Engineer: The target is a methyltransferase type 11 domain-containing protein from Actinomycetaceae, or possibly one domain of it, and the binder is an 85-residue minibinder.

The target sequence is: MNPFDIASPEYASVRPAYPVSVVDQLVEMTRRGLADHSAGKSDLAGEQRPRIADIGAGTGKMSALIAERGICVEAVEPSEAMRQQMSEALEERSPCWRHLIAIHDGTAEDTGLPTGSVDLVVYAQSWHWVDEELASHEASRILKDRGGIGVVWNQMDVSIPWVHRLTRIMRSGDVHRPDKPPSFSSQFTEPVLGLVNFEECITPEDILRLGTTRSSYLRQNETGRARMQDNLRWYLYEHLAYEPGKPVTIPYMTLMWTAHKR

The starting binder is: MKLTFKGLTYKEKAAMTPEEKAIVLNLAIERIRSKGADVTKEGIIEFIKNYKGLGQDLELIALILADSLPEISLDELFEVLDDMD

In silico complex, binder last:
């Protein structure tokens, strides 16, 4: 439902940003590949810029983080509503790097990008939706020689019991584990895990709002939605005894799986 | 009497007396046995995987079972539930 795909700054503020170190590592992978490739092509200025495909870009959170670092971004997103929200946000905010982002109608399996056109392909919060074999073949096609692939999942740190229970009450449904790598085709090296622990400070009321954004909540009827929120309120305010309005520390982790084209 | 695990909220569970919790536990055990499963870790996991009620009820069942059966860890049941989502 497009009206419920929130791009507003208030709603975006309750979701954690990607850790700086994760984005820096993606940029570093891209620049190392570019340095190797440009040994014989250092004379083409604009064509020397590193280029990343952000597959399943949504409203552009990862695209923006990459672009503000001076990296060209091919943002691929099948949802017209999300592409429109990303375009409108870029025009309204008018960041100096907006010209680095190009928005494309495509899927992980059929991006529409030219063969050999990007240095890195990243799937931020999107790989679990793809056909892994078809997406791997498409990634391999659009990547330059020795190009990289990255799969990034931000999630609450379920290794901590109270956090795990929180995710069960919210029925987040998107729990990824360090011992369960994404499956890439044989065209890629084995995935390597980079795990980054971080914390976000948000209010219990923000956690309640986060709960209402989940597909598990949105699929419920009115009675089911009320019960999910009542359970979350009980957990936050009565069981955990959090104080209304006072930010709490939520442990998060980013799972970043990387590989290279063989 | 209104003791059942269907439709309970977490607040209602937390307010149950030890006697009431035992009744709800026995209802869950009877349900497990009626499906042909043993009341063991493996049988409970099998029951959970085949449960067709509301998902919210399933989290509550996991809590009751883990609280009452020392060989069953809540984290293990939650991992099963995570994989089912």
């Amino acid at each position: 439902m497009n009206p419920f795909d929130i791009a507003s700054p208030e709603y975006a503020s309750v979701r954690p940003a990607y850790p700086v170190s994760v984005v820096d590592q993606l940029v570093e992978m891209t620049r190392r590949g570019l340095a190797d490739h440009s040994a014989g092509k250092s004379d083409l200025a604009g064509e020397q810029r590193p280029r990343i495909a952000d597959i399943g870009a949504g409203t552009g959170k990862m695209s923006a983080l990459i672009a503000e670092r001076g990296i060209c971004v091919e943002a691929v997103e099948p949802s017209e509503a999300m592409r429109q929200q990303m375009s409108e946000a870029l025009e309204e905010r008018s960041p100096c790097w907006r010209h680095l982002i190009a928005i494309h109608d495509g899927t992980a399996e059929d991006t529409g990008l030219p063969t050999g056109s990007v240095d890195l392909v990243v799937y931020a919060q999107s790989w679990h939706w793809v056909d892994e074999e078809l997406a791997s073949h498409e990634a391999s096609r659009i990547l330059k020689d020795r190009g990289g692939i990255g799969v990034v999942w931000n999630q609450m740190d379920v290794s901590i019991p109270w956090v795990h229970r929180l995710t069960r009450i919210m029925r987040s449904g998107d729990v990824h584990r360090p011992d369960k790598p994404p499956s890439f085709s044989s065209q890629f090296t084995e995935p390597v895990l980079g795990l980054v622990n971080f914390e976000e400070c948000i209010t219990p009321e923000d956690i309640l709002r986060l709960g209402t954004t989940r597909s598990s909540y949105l699929r419920q009827n009115e009675t089911g939605r009320a019960r999910m929120q009542d359970n979350l309120r009980w957990y936050l305010y009565e069981h955990l005894a959090y104080e209304p309005g006072k930010p709490v520390t939520i442990p998060y982790m980013t799972l970043m799986w990387t590989a290279h084209k063989r | 009497m209104k003791l059942t695990f269907k439709g309970l909220t977490y607040k209602e569970k937390a307010a149950m007396t030890p006697e009431e919790k035992a009744i709800v536990l026995n209802l869950a055990i009877e349900r497990i046995r009626s499906k042909g499963a043993d009341v063991t870790k493996e049988g409970i996991i099998e029951f959970i995987k085949n449960y067709k009620g509301l998902g919210q009820d399933l989290e509550l069942i996991a809590l009751i079972l883990a609280d009452s059966l020392p060989e069953i860890s809540l984290d293990e049941l939650f991992e099963v539930l995570d994989d089912m989502d």

Where is the site?

Analyst: It spans two stretches of the target. One includes H164, R165, R168 and I169 in a helix, followed by loop residues R171, V175 and R177. The other includes the helical residues R227, M228, N231, W234 and E238. All structures and effects on binding here come from prediction, not laboratory measurement.

Engineer: What does E to D at position 59, in the binder's helix 4, do?

Analyst: Predicted affinity increases over the start. E59 rests against the target's R168 and R171 but forms a salt bridge only with R168. The shorter aspartate bridges both, and binder G55 gains a backbone hydrogen bond to R171. The charge seems better placed, and this mutant becomes the running best.

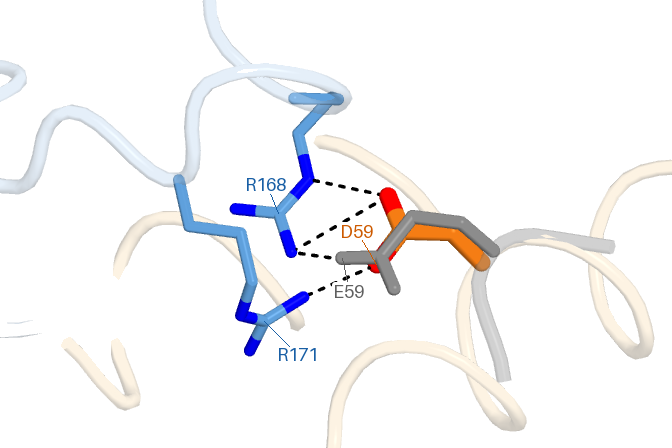
E to D at position 59, with the old side chain in gray, the new one in orange, and target R168 and R171 in blue. Here and below, any dashes link polar atoms that lie close in one sampled model; some don't hold up in repeat predictions, and the text doesn't count them.

Engineer: What about L to E at loop position 8, together with L to Y at position 81 in helix 5?

Analyst: That mutant is far inferior by the score, and neither mutation stays. In the running best, L8 makes a backbone hydrogen bond to target R227, and L81 grazes target R168. The mutant has no reliable binding pose, and this pair alone cannot show which change is responsible.

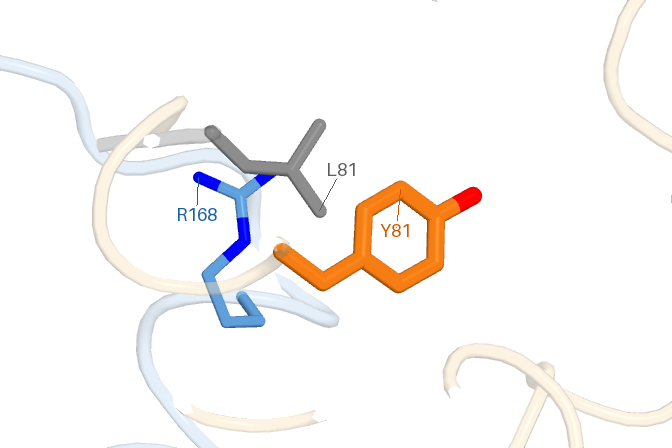
L to Y at position 81, beside target R168.

Engineer: And Y to Q at position 10 in helix 1, with F to K at position 78 in helix 5?

Analyst: Predicted affinity is much lower, so both are dropped. Y10 lies against the target's I169, N231 and W234, and F78 against its H164, R165 and R168. Without those rings, the binder cannot be placed with confidence. Lost aromatic packing is a plausible cause, though the two effects are not separated.

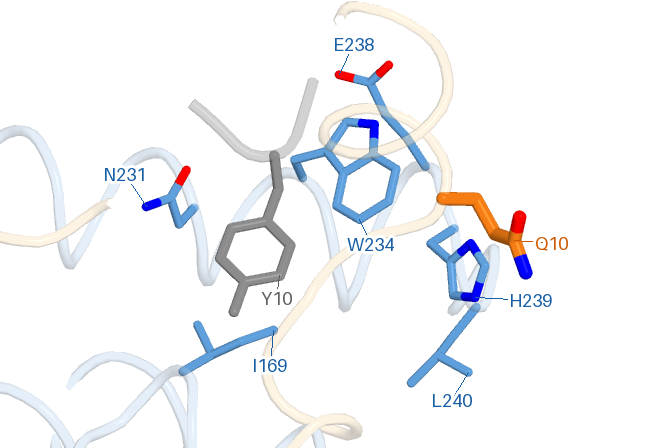
Y to Q at position 10, with target residues including I169, N231 and W234.

Engineer: How does L to Q at position 81 fare alone?

Analyst: Predicted affinity decreases sharply, and leucine stays. Its slight contact with target R168 hardly explains why the mutant lacks a dependable pose. Leucine may support the binder's own fold in a way that polar glutamine cannot.

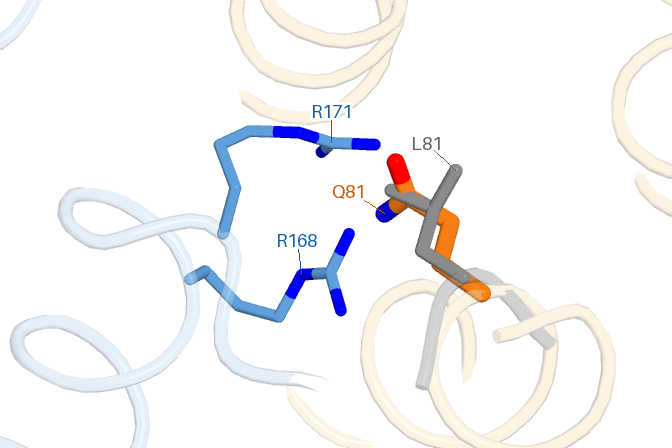
L to Q at position 81, near target R168 and R171.

Engineer: What happens with D to G at position 85, the binder's C-terminus?

Analyst: Predicted affinity is about the same. D85 has a salt bridge to target R168 and sits against G173, whereas glycine only brushes G173. That bridge may be dispensable because binder D59 and D82 also pair with R168. The running best keeps D85.

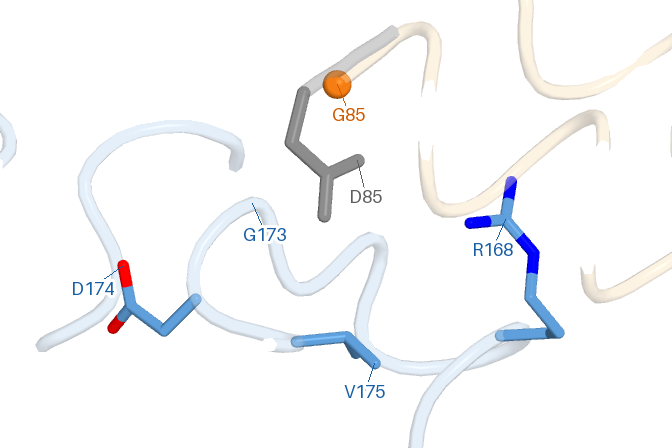
D to G at position 85, with target R168, G173, D174 and V175.

Engineer: And L to D at position 54, in a loop?

Analyst: This mutant is superior by the score. Leucine scarcely reaches target R227, while aspartate forms a salt bridge with it. That pairing apparently outweighs the packing lost between binder D59 and target R168. D54 joins D59 in the running best.

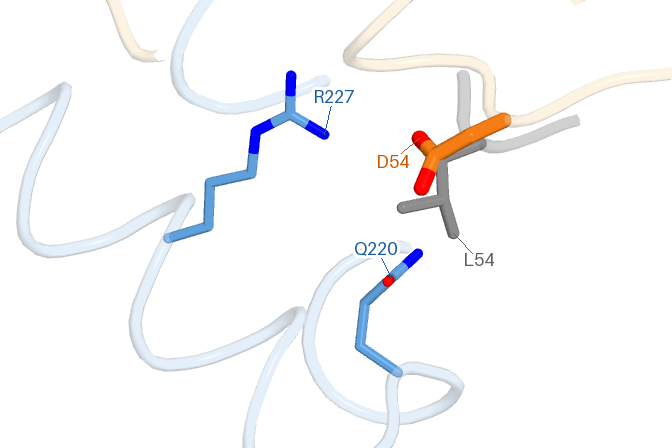
L to D at position 54, with target Q220 and R227.

Engineer: What does D to E at position 82, in helix 5, give?

Analyst: Lower predicted affinity, so D82 remains. Aspartate hydrogen-bonds to the target's H164 and bridges both R168 and R177. Glutamate keeps the H164 and R177 links but merely leans on R168, as binder L81 now does too. The extra carbon probably moves the charge out of position for that salt bridge.

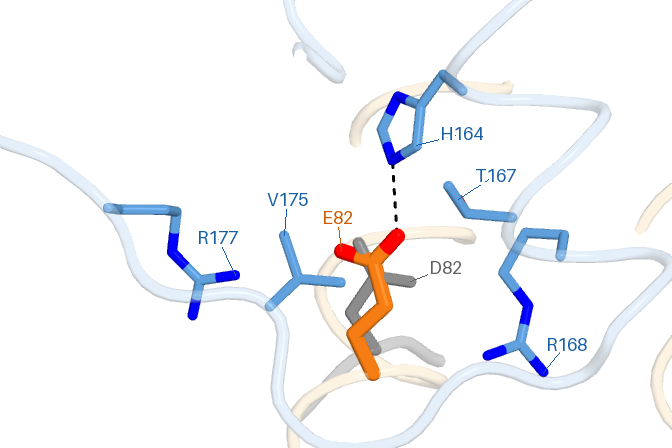
D to E at position 82, with target H164, T167, R168, V175 and R177.

Engineer: How about L to E at position 63 in helix 4, plus D to E at position 75 in helix 5?

Analyst: Predicted affinity is higher, and both enter the running best. L63 only skims target R165, whereas E63 forms a salt bridge with it. Likewise, the faint contact of D75 with target H164 becomes a hydrogen bond from E75. Elsewhere, binder K11 gains packing against target E238, binder D85 loses a bridge to target R171, and binder K13 comes near the like-charged target R165. The new polar links likely outweigh those costs, but neither mutation can take the credit alone.

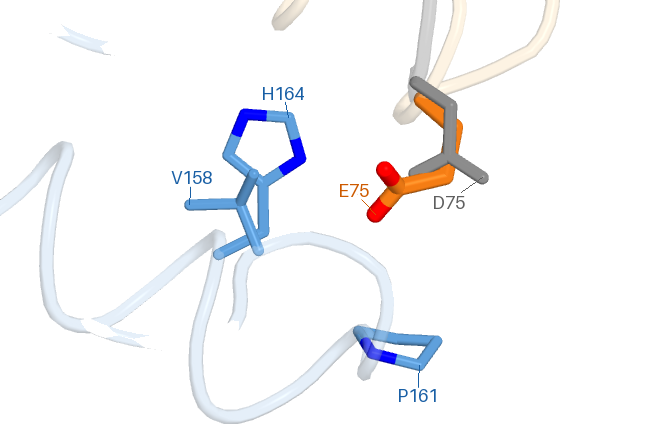
D to E at position 75, with target V158, P161 and H164.

Engineer: What follows from K to G at position 11, in helix 1?

Analyst: Predicted affinity decreases greatly, so K11 is retained. Lysine lies along the target's W234 and E238 and pairs with the charge of E238. Glycine offers neither packing nor charge and tends to loosen helices, any of which could explain why no convincing complex emerges.

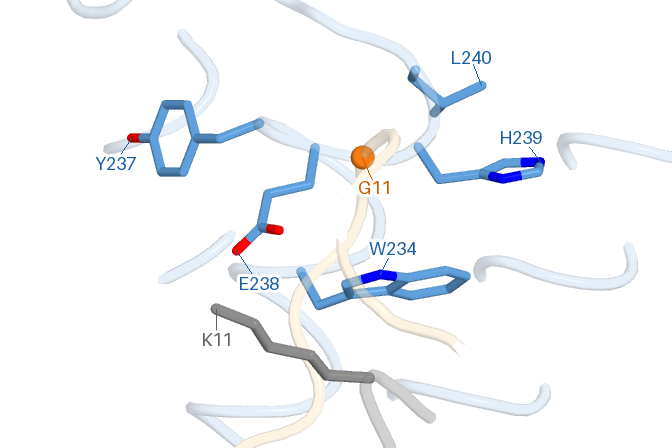
K to G at position 11, with target residues including W234 and E238.

Engineer: And E to R at position 63?

Analyst: By the score, it is far inferior to the running best, which keeps E63. The mutation replaces the salt-bridge partner of target R165 with another positive charge. Repulsion is a reasonable inference, though the mutant's pose is too uncertain to show it.

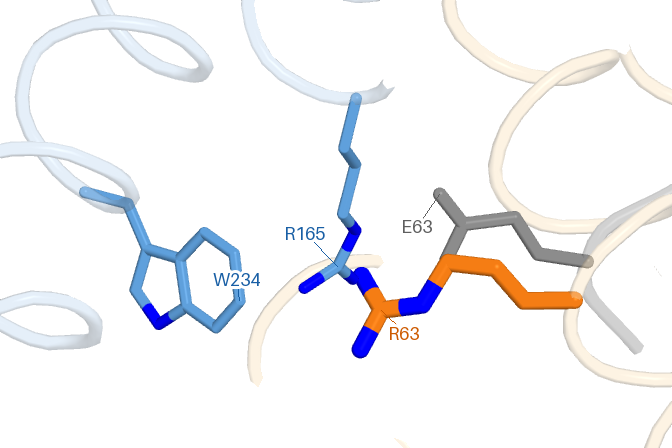
E to R at position 63, with target R165 and W234.

Engineer: What about E to Y at position 79, in helix 5?

Analyst: Predicted affinity is essentially unchanged. E79 rests on target R177. Tyrosine keeps that contact and adds one with target H164, while binder D83 gains a salt bridge to R177. The added contacts bring no evident benefit, and the mutation is not carried forward.

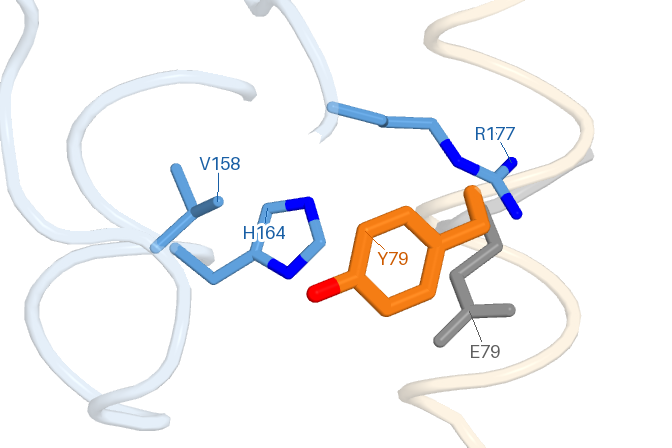
E to Y at position 79, with target V158, H164 and R177.

Engineer: How does F to E at loop position 5 compare?

Analyst: It is roughly level by the score, and F5 stays. Phenylalanine has only a glancing contact with target R227, and glutamate finds no steady partner. Binder K11 and Q56 lose packing on target E238 and M228, respectively, at no apparent cost. An added acid seems to offer little without a partner in reach.

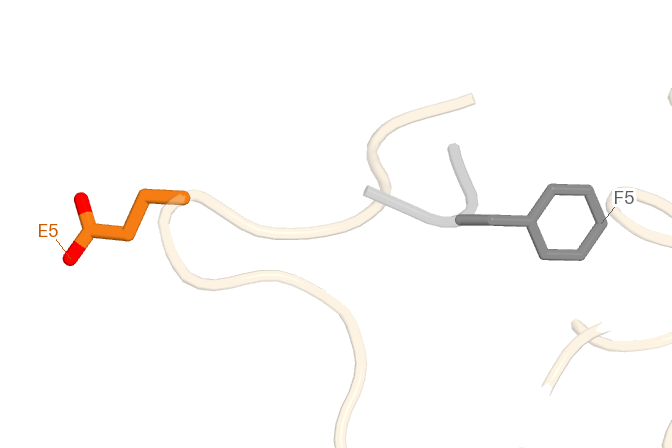
F to E at position 5, with no target residue close enough to be drawn.

Engineer: What does L to E at position 8 do by itself?

Analyst: Predicted affinity is far lower, so L8 is kept. The mutant has no trustworthy pose. The hydrogen bond from L8 to target R227 uses the backbone, which glutamate also has, so the contact does not explain this. Perhaps leucine holds the loop in shape. This mutation could account for the earlier result with tyrosine at 81, whose own effect remains unknown.

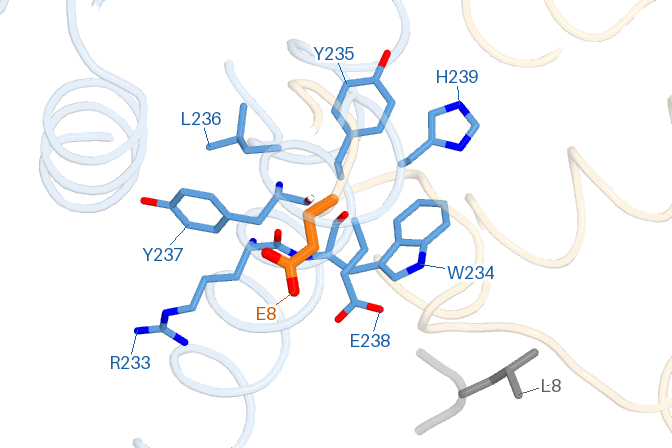
L to E at position 8, with target residues R233 through H239.

Engineer: And F to R at position 78?

Analyst: Predicted affinity holds about steady, and the running best keeps F78. Arginine covers the same target residues, H164, R165 and R168, although its charge sits close to R165. Other gains may compensate: binder Y10 and D59 pack against target R165 and R168, respectively, and binder D85 bridges to target R171. A ring therefore seems unnecessary here. That casts suspicion on losing Y10 in the earlier pair, though lysine at 78 is not tested alone.

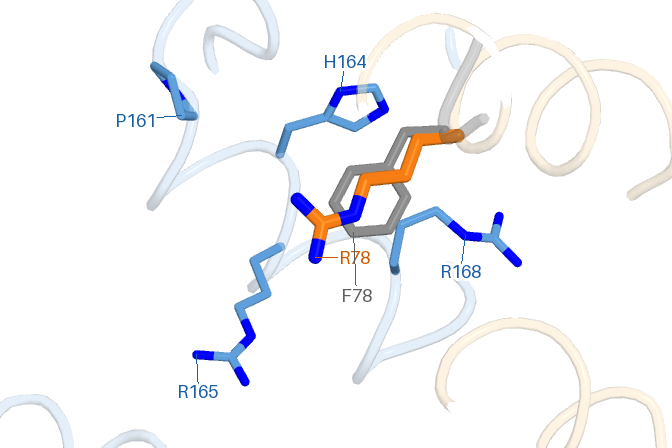
F to R at position 78, with target P161, H164, R165 and R168.

Engineer: Which design is best overall?

Analyst: The one combining L to D at position 54, E to D at position 59, L to E at position 63 and D to E at position 75. It is far superior to the start by the score, and its interface is predicted with confidence.

Its sequence is: MKLTFKGLTYKEKAAMTPEEKAIVLNLAIERIRSKGADVTKEGIIEFIKNYKGDGQDLDLIAEILADSLPEISLEELFEVLDDMD

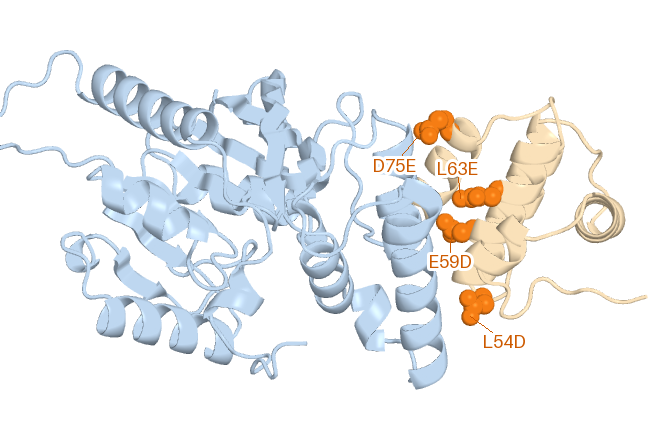
The whole final complex, with the target in pale blue, the binder in pale orange, and side chains that differ from the start as orange spheres.

Engineer: What does this target want from a binder?

Analyst: The predictions favor well-placed acids facing the target's arginines: binder D54 and D57 at R227, D59 at R168 and R171, E63 at R165, and D82 at R168 and R177. Length matters, with aspartate preferred over glutamate at 59 and 82. Binder E75 adds a hydrogen bond to target H164, though its separate value is unknown.

Packing comes from binder Y10, K11 and A14 around target W234, with K11 also pairing with target E238, and from a large side chain at 78, either phenylalanine or arginine. Binder positions 5, 79 and 85 tolerate the mutations tried. The predictions favor keeping leucine at 8 and 81 despite their modest contacts, and avoiding glycine at 11, arginine at 63, and glutamine at 10 combined with lysine at 78.